# Fitting a helical minibinder to Armadillo repeat-containing protein 7

This site on human Armadillo repeat-containing protein 7 posed a problem of mixed chemistry. Its helices presented hydrophobic and aromatic side chains among amides and charges, so a binder had to cover nonpolar surface while leaving polar groups with partners or access to water.

Target sequence: MAQKPKVDPHVGRLGYLQALVTEFQETQSQDAKEQVLANLANFAYDPSNYEYLRQLQVLDLFLDSLSEENETLVEFAIGGLCNLCPDRANKEHILHAGGVPLIINCLSSPNEETVLSAITTLMHLSPPGRSFLPELTATPVVQCMLRFSLSASARLRNLAQIFLEDFCSPRQVAEARSRQAHSALGIPLPRSVAPRQR

Starting 80-residue minibinder: MSRYEAIKEVLIEYFAKLIKKLASQFPNPEEDEERLDALFLEVMEEHRDEIENGLSLAAVLNEIHKRLVELRLEIEREAA

Predicted complex (target, then binder):
Amino acid sequence: MAQKPKVDPHVGRLGYLQALVTEFQETQSQDAKEQVLANLANFAYDPSNYEYLRQLQVLDLFLDSLSEENETLVEFAIGGLCNLCPDRANKEHILHAGGVPLIINCLSSPNEETVLSAITTLMHLSPPGRSFLPELTATPVVQCMLRFSLSASARLRNLAQIFLEDFCSPRQVAEARSRQAHSALGIPLPRSVAPRQR
Amino acid sequence: MSRYEAIKEVLIEYFAKLIKKLASQFPNPEEDEERLDALFLEVMEEHRDEIENGLSLAAVLNEIHKRLVELRLEIEREAA
Repeated sequence: MAQKPKVDPHVGRLGYLQALVTEFQETQSQDAKEQVLANLANFAYDPSNYEYLRQLQVLDLFLDSLSEENETLVEFAIGGLCNLCPDRANKEHILHAGGVPLIINCLSSPNEETVLSAITTLMHLSPPGRSFLPELTATPVVQCMLRFSLSASARLRNLAQIFLEDFCSPRQVAEARSRQAHSALGIPLPRSVAPRQR
Repeated sequence: MSRYEAIKEVLIEYFAKLIKKLASQFPNPEEDEERLDALFLEVMEEHRDEIENGLSLAAVLNEIHKRLVELRLEIEREAA
């Protein structure tokens, strides 16, 4: 146990981050939770903080926050995870903690920043050629990417198109399109300008 | 739009936010922000042909992140 620290800026930062984690855990105020989580997420884009954040189990705090009804907490949590996931140790922790299904659930968010961060995080967690993440090419995920690839938002459209190109086979995409068409069975799908008019 | 331009468009806003926040922790934030921005653009251009030929977004992100970490450490040593 260290005696009263004399001069070590990293000890001060660890203590400050611990106080933020403690406040997040103890407060009943949604506004305070939002402010604290935003602050924790802001420390995540400096790699010098990664070890502190791991030591304080902030990855788990972000993962737990992905299930919140408060969309602001979800956005800050997925943003923090997105900033942490390039690091190998952080990536491994997210995978072992069961983070993939939680992050996939964020694709349903109405908040575009949440969706962008979720897609980016998933692509980091499973570079092309990693076979142990079959959830990334499950039909519902491919259907989400197909919908996003038609978005008016250029960022979302481009990111989804890159996902489809890098992770999905033509067969997986065709299957997802087919199931999308079947879900609208009460109304025939329109043919583009009636193919027989050629 | 080429694959290179599509990937660059996705990454430029993400890394602009990251670089700005990272640079704010350095003694010369405006100068260091410029260095980090230049590095991002340099890495993108260095990999243009590979990206057009199928290098994944994740691989590009990893390379940029690695290079930013290296420069971050260099800046920290300069400030010592």

Binding was never measured; all structures and outcomes here were computed predictions. Each mutant was built on and compared with the template, the best binder up to that point. Substitutions always refer to the binder, which met the target mainly through helices 1 and 3.

## Helix 3 and the Tyr45 region of the target

The first mutant carried p.Leu61Ile in helix 3, where leucine rested against target His124. With it installed, the design was predicted to be a far superior binder and became the template. Isoleucine kept that contact and binder Ala58 joined it, although binder Leu57 lost contact with target Ile162 and Asp166. Branching nearer the backbone may have seated the helix better.

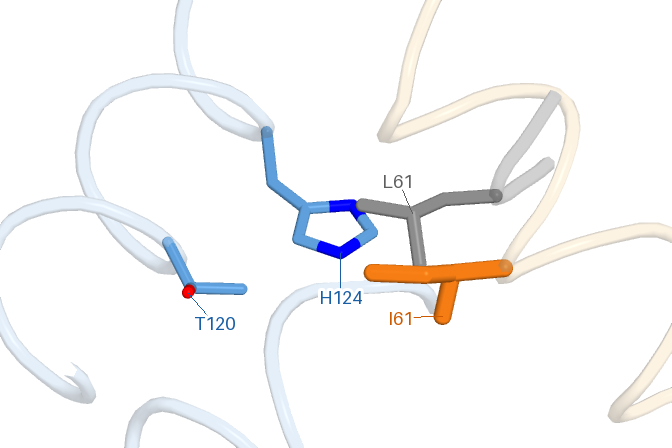
Binder p.Leu61Ile beside target Thr120 and His124, with the old side chain gray, the new one orange and target residues blue. Here and below, any dashes link polar atoms that lie close in one sampled model; some don't hold up in repeat predictions, and the text doesn't count them.

Next, p.Lys21Phe, p.Asn62Ala and p.Arg72Glu replaced a lysine lying against target Asn42 and Tyr45, an asparagine grazing target Pro86 and His124, and an arginine paired with target Asp46. The predicted effect on binding was neutral, and the template stayed. Phenylalanine kept the lysine's partners, alanine had none, and glutamate sat near the aspartate's like charge, suggesting that this salt bridge was dispensable.

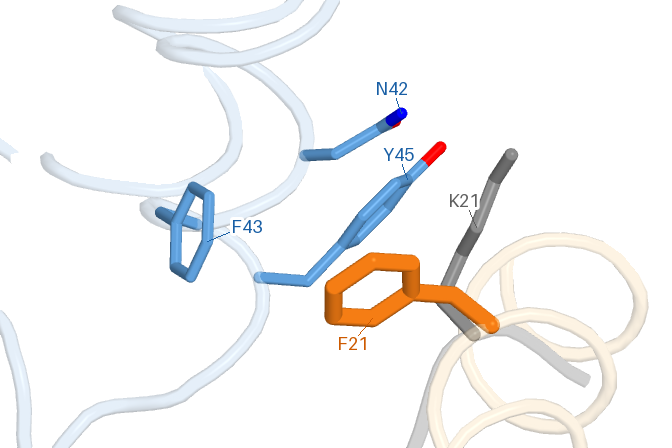
Binder p.Lys21Phe beside target Asn42, Phe43 and Tyr45.

The same lysine was changed by p.Lys21Ile, alongside p.Pro29Ala and p.Leu68Phe at positions without stable target contacts. As a result, modelled affinity was neither gained nor lost, and none was kept. Isoleucine also lay against target Asn42 and Tyr45, so that patch apparently did not require a positive charge.

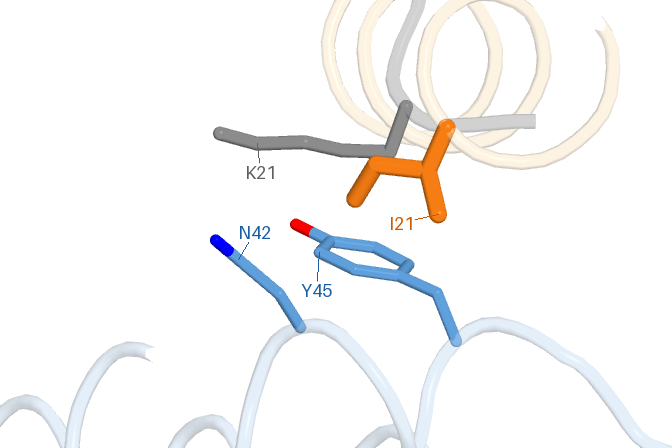
Binder p.Lys21Ile beside target Asn42 and Tyr45.

Another mutant combined p.Ile7Tyr and p.Leu57Pro, at residues touching target Ile162 and Met123 respectively, with the peripheral p.Asn62Ala. When these entered the template, predicted binding declined sharply, and they were dropped. No reliable bound arrangement emerged. Proline, which lacks a backbone amide hydrogen, may have disturbed helix 3, but it was not tested alone.

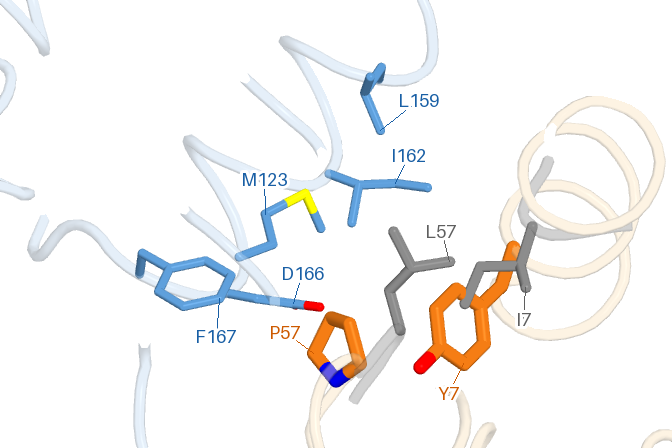
Binder p.Leu57Pro and p.Ile7Tyr near target Met123, Ile162 and Asp166.

In helix 1, p.Leu18Tyr replaced a leucine resting on target Tyr45. With it installed, the design was computed to be an equivalent binder, and leucine stayed. The new ring met the same partner and seemingly offered little beyond the aliphatic contact.

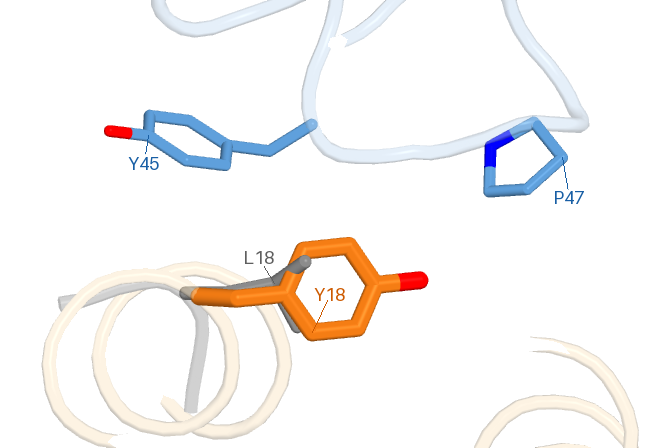
Binder p.Leu18Tyr beside target Tyr45 and Pro47.

## Helix 1 and the Arg155 region of the target

The substitutions p.Ile7Tyr, p.Glu9Asn and p.Tyr14Arg came together. Isoleucine had touched target Ile162, glutamate had hydrogen-bonded to target Asn158, and tyrosine had brushed target Cys82, Asn83 and Thr120. The predicted effect on binding was positive, and all three entered the template. Binder Tyr7 retained the isoleucine's partner, while Arg14 made only glancing contacts. Binder Asn9 kept the hydrogen bond, settled against target Ala154 and Arg155, and bonded to the latter's backbone. Its short, neutral amide plausibly suited that close approach, though the credit could not be separated.

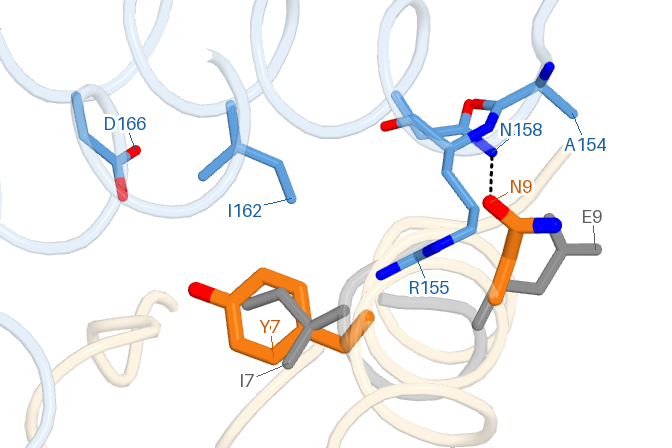
Binder p.Glu9Asn and p.Ile7Tyr near target Ala154, Arg155, Asn158 and Ile162.

Next, p.Val10Tyr and p.Val69Phe enlarged one valine touching target Asn158 and Leu159 and another touching target Pro47. As a result, much predicted affinity was lost, and both valines stayed. Tyrosine reached target Leu116 and Thr120, and phenylalanine added target Asp46. However, binder Arg3 lost its salt bridge to target Glu165, and binder Asn9 its bond to the target backbone. The rings may have shifted the helices.

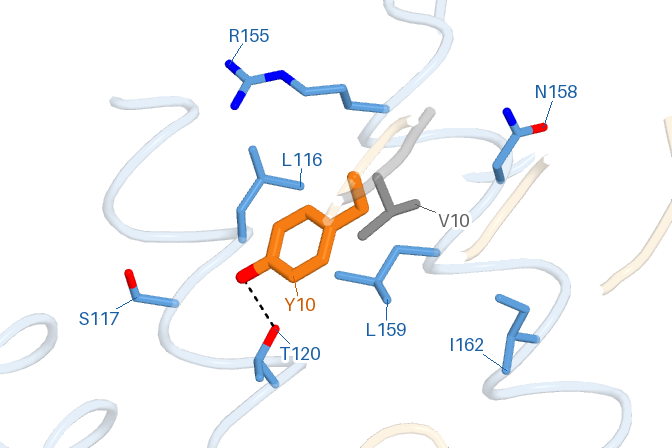
Binder p.Val10Tyr among target Leu116, Thr120, Asn158 and Leu159.

In the following mutant, p.Asn9Asp altered the amide beside target Arg155, p.Lys21Phe the lysine now bonded to target Asn42, and p.Leu71Ala a noncontacting residue. When they were introduced, modelled binding declined slightly, and none was retained. Phenylalanine met target Asn42 and Phe43, while aspartate kept only the bond to target Asn158, perhaps because a carboxylate cannot donate a hydrogen bond as an amide can.

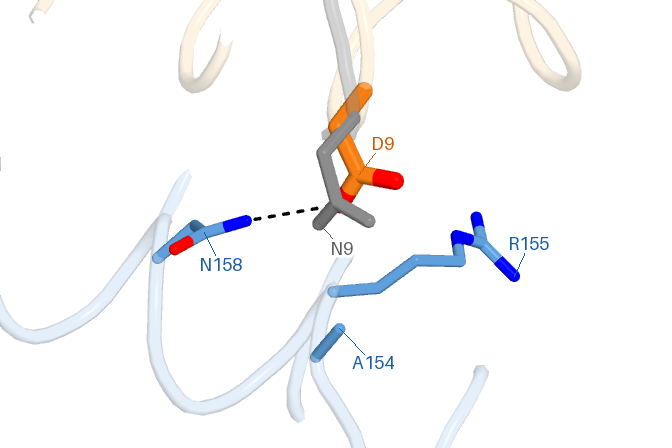
Binder p.Asn9Asp beside target Ala154, Arg155 and Asn158.

The pair p.Glu13Met and p.Arg14Thr replaced a glutamate salt-bridged to target Arg155, though close to target Glu113, and an arginine skimming target Cys82, Asn83 and Arg155. With both installed, the design was predicted to be a far inferior binder and was set aside. It could not be placed reliably on the target, so contacts offered no explanation.

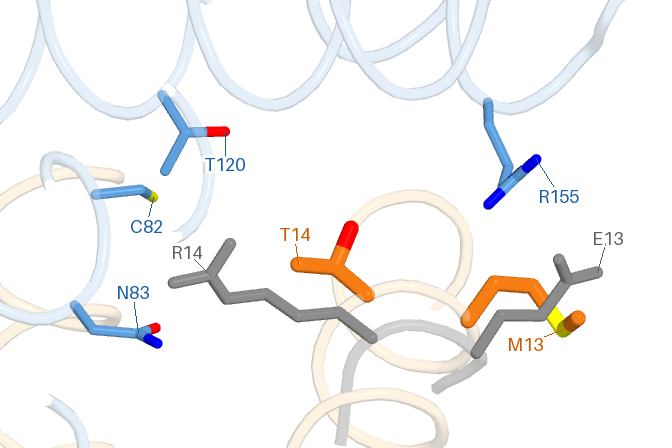
Binder p.Glu13Met and p.Arg14Thr near target Cys82, Asn83 and Arg155.

## The His124 patch of the target and the interface rim

The reversal p.Ile61Leu changed the isoleucine against target His124. Its predicted effect on binding was strongly negative, and isoleucine stayed. Leucine still touched the histidine, but binder Asn9 lost contact with target Ala154 and its bond to the target backbone. Side-chain shape here seemed to influence how the whole binder sat.

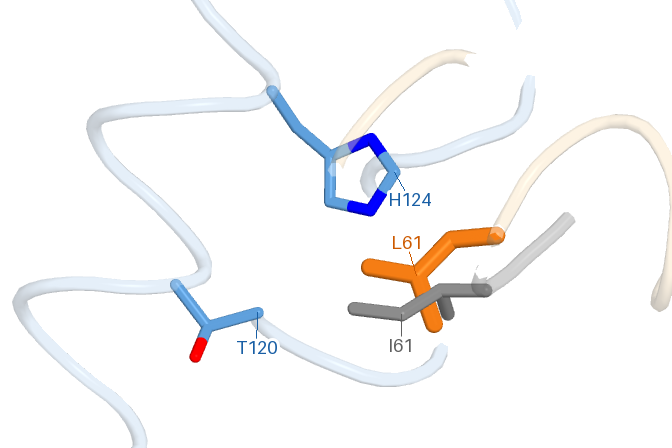
Binder p.Ile61Leu beside target Thr120 and His124.

Then p.Met1Glu, at a methionine grazing target Asn158, accompanied p.Asn62Ala, at the asparagine brushing target Pro86 and His124. Computed affinity was neither gained nor lost, leaving the template unchanged. Alanine made no lasting contact, and glutamate hydrogen-bonded to target Asn158, a bond probably worth little at a mobile chain end.

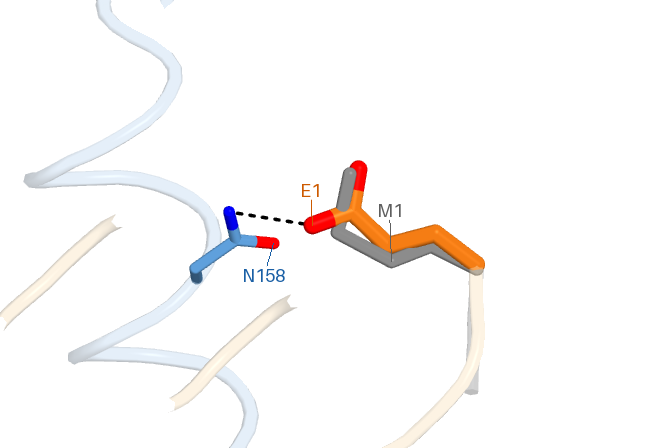
Binder p.Met1Glu beside target Asn158.

The single substitution p.Arg72His replaced the salt-bridge partner of target Asp46. When it was introduced, predicted binding declined slightly, and arginine stayed. Histidine touched and hydrogen-bonded to the aspartate, while binder Asn9 lost contact with target Ala154 and Arg155. Since glutamate had been tolerated at binder position 72, that distant loss may have mattered more than charge.

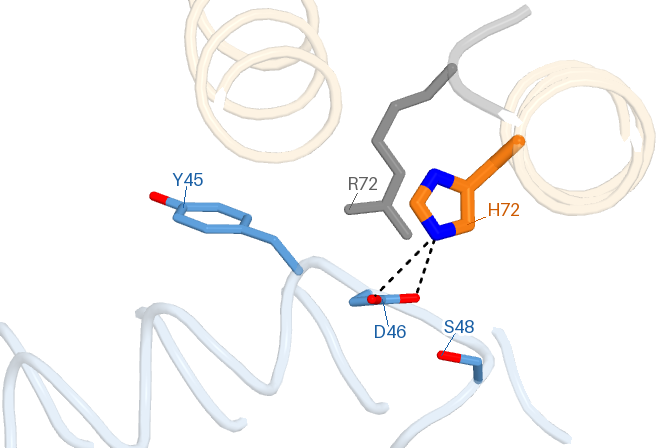
Binder p.Arg72His near target Tyr45, Asp46 and Ser48.

## The polar contacts of helix 1

Together, p.Asn9Gly, p.Lys21Ser and p.Arg72Tyr replaced partners of target Arg155, Asn42 and Asp46, respectively. With these installed, the design was modelled as a far inferior binder and was discarded. All three new residues merely skimmed the target, so the cost may have been cumulative, with glycine possibly loosening helix 1 as well.

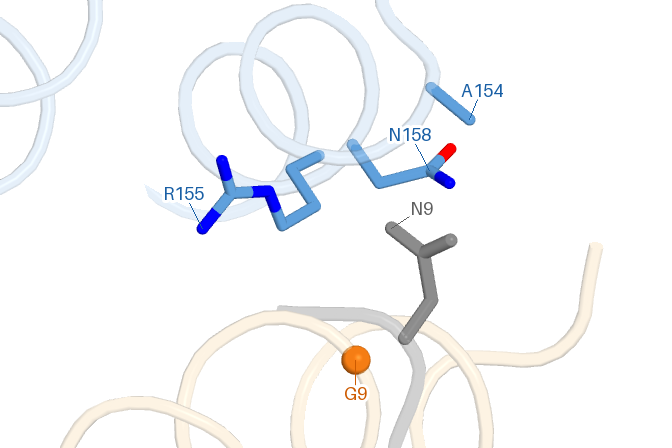
Binder p.Asn9Gly beside target Ala154, Arg155 and Asn158.

Next, p.Asn9Tyr replaced the amide bonded to target Arg155 and Asn158, and p.Gln25Leu a glutamine without a stable partner. The predicted effect on binding was negative, and neither was kept. Tyrosine lay against target Ala154 and Asn158 without either hydrogen bond, while leucine grazed target Ala2 and Lys4. Bulk apparently could not stand in for the amide's bonds.

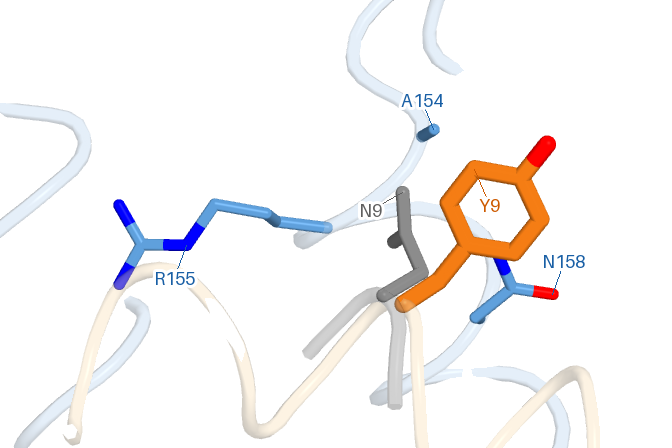
Binder p.Asn9Tyr beside target Ala154, Arg155 and Asn158.

In another mutant, p.Glu13Gly removed the glutamate paired with target Arg155, and p.Gln25Glu charged the same unengaged glutamine. Expected affinity was neither gained nor lost, and the template stood. Glycine gave up the salt bridge, while binder Glu25 paired with target Lys6 and hydrogen-bonded to target Tyr45. Either these contacts compensated, or the old bridge had contributed little.

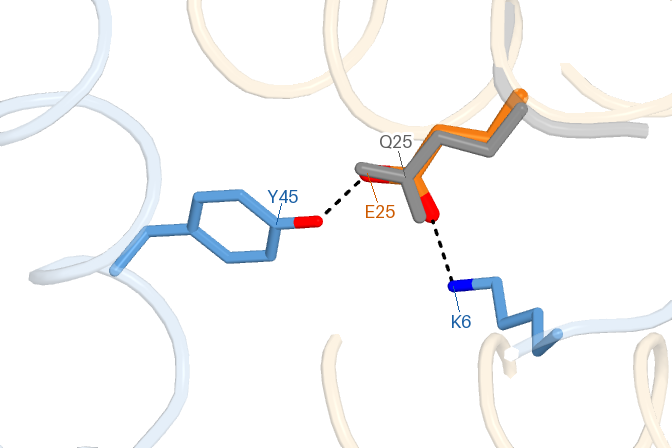
Binder p.Gln25Glu beside target Lys6 and Tyr45.

At the binder's amino terminus, p.Met1Ser replaced the methionine brushing target Asn158. When it was introduced, predicted binding held steady, and methionine stayed. Serine found no lasting partner, and binder Arg72 lost its bridge to target Asp46, again suggesting a minor role for that pair.

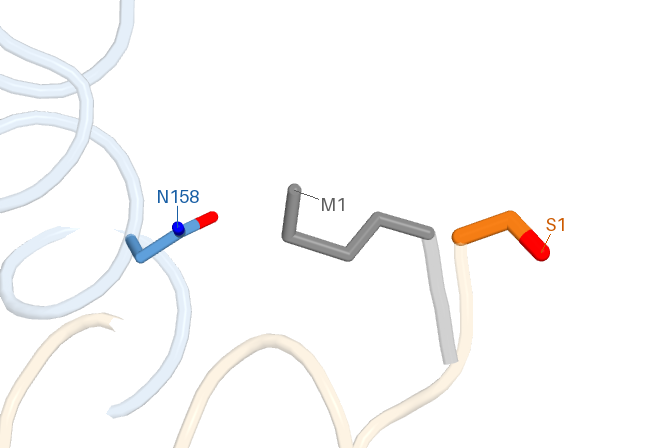
Binder p.Met1Ser beside target Asn158.

## The Tyr50 and Ile162 regions of the target

The substitutions p.Lys21Phe and p.His65Gln changed the lysine bonded to target Asn42 and a histidine that touched target Pro47 and bonded to the backbone of target Tyr45. With both installed, the design was predicted to be a slightly superior binder and became the template. Phenylalanine lay against target Asn42 and Phe43. Glutamine kept the backbone bond and added one to target Tyr50, perhaps through its flexible reach, though neither substitution was isolated.

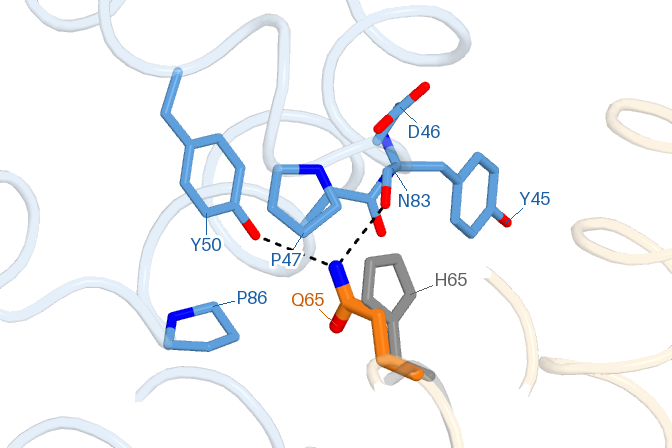
Binder p.His65Gln among target Tyr45, Pro47, Tyr50 and Pro86.

Then p.Ala6Lys lengthened an alanine resting on target Asn158. Its computed effect on binding was neutral, and alanine stayed. Lysine kept that contact and added packing with target Ile162, a hydrogen bond to target Gln161 and a salt bridge to target Glu165. The cost of desolvating and ordering a long side chain may have cancelled those gains.

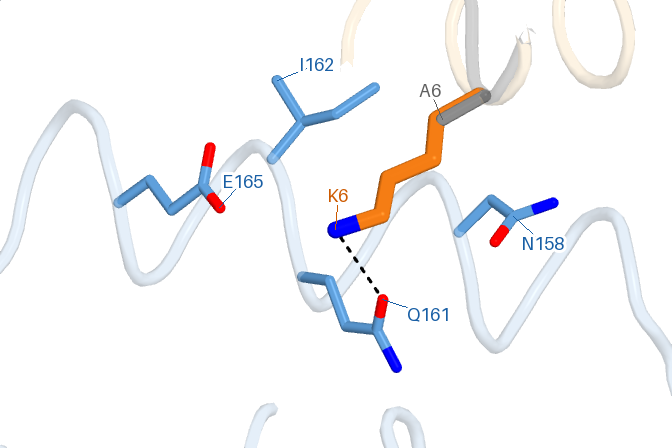
Binder p.Ala6Lys near target Asn158, Gln161, Ile162 and Glu165.

The same p.Ala6Lys was combined with p.Asp49Glu, off the interface in helix 2, and p.Leu57Glu, at the leucine against target Met123. As a result, predicted affinity was lost, and the set was rejected. Binder Glu57 still met the methionine, but binder Glu13 and Gln65 lost their links to target Arg155 and Tyr50, a salt bridge and a hydrogen bond respectively. Since the lysine alone had been neutral, a charge against nonpolar surface was the likeliest cause.

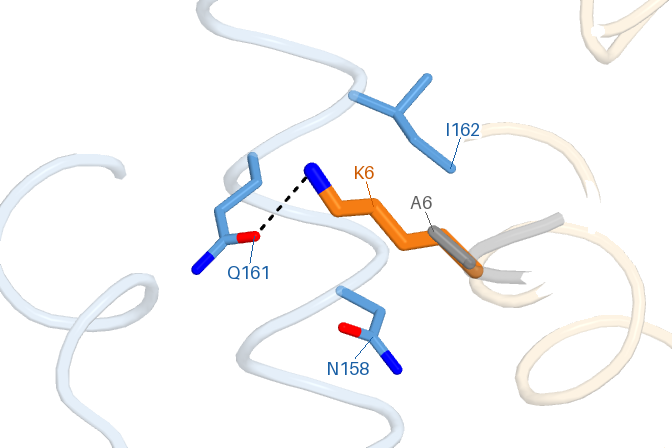
Binder p.Ala6Lys near target Asn158, Gln161 and Ile162.

## The whole interface

The best design carried p.Ile7Tyr, p.Glu9Asn, p.Tyr14Arg, p.Lys21Phe, p.Leu61Ile and p.His65Gln, and was predicted to bind far better than the start.

Final sequence: MSRYEAYKNVLIERFAKLIKFLASQFPNPEEDEERLDALFLEVMEEHRDEIENGLSLAAVINEIQKRLVELRLEIEREAA

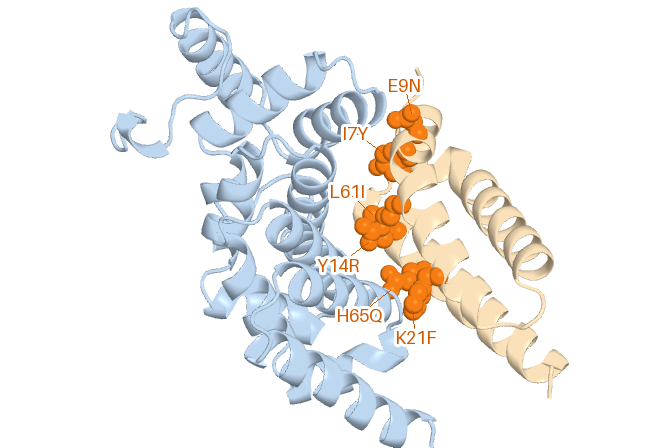
The final complex, with the target pale blue, the binder pale orange and side chains differing from the start as orange spheres.

The predictions most clearly favored isoleucine over leucine at binder position 61, against target His124. On evidence from combined substitutions, they also favored a short, neutral amide at binder position 9 for target Arg155 and Asn158 and, more tentatively, glutamine at binder position 65 for target Tyr45 and Tyr50. Aliphatic side chains appeared to suit binder positions 10, 57 and 69, against target Leu159, Met123 and Pro47, respectively.

Binder positions 1, 6, 18 and 21 accepted alternatives, and added salt bridges brought no clear predicted gain. The combined mutants argued against placing large rings at binder positions 10 and 69 together, proline or a negative charge at 57, methionine at 13 with threonine at 14, and giving up the amide at 9.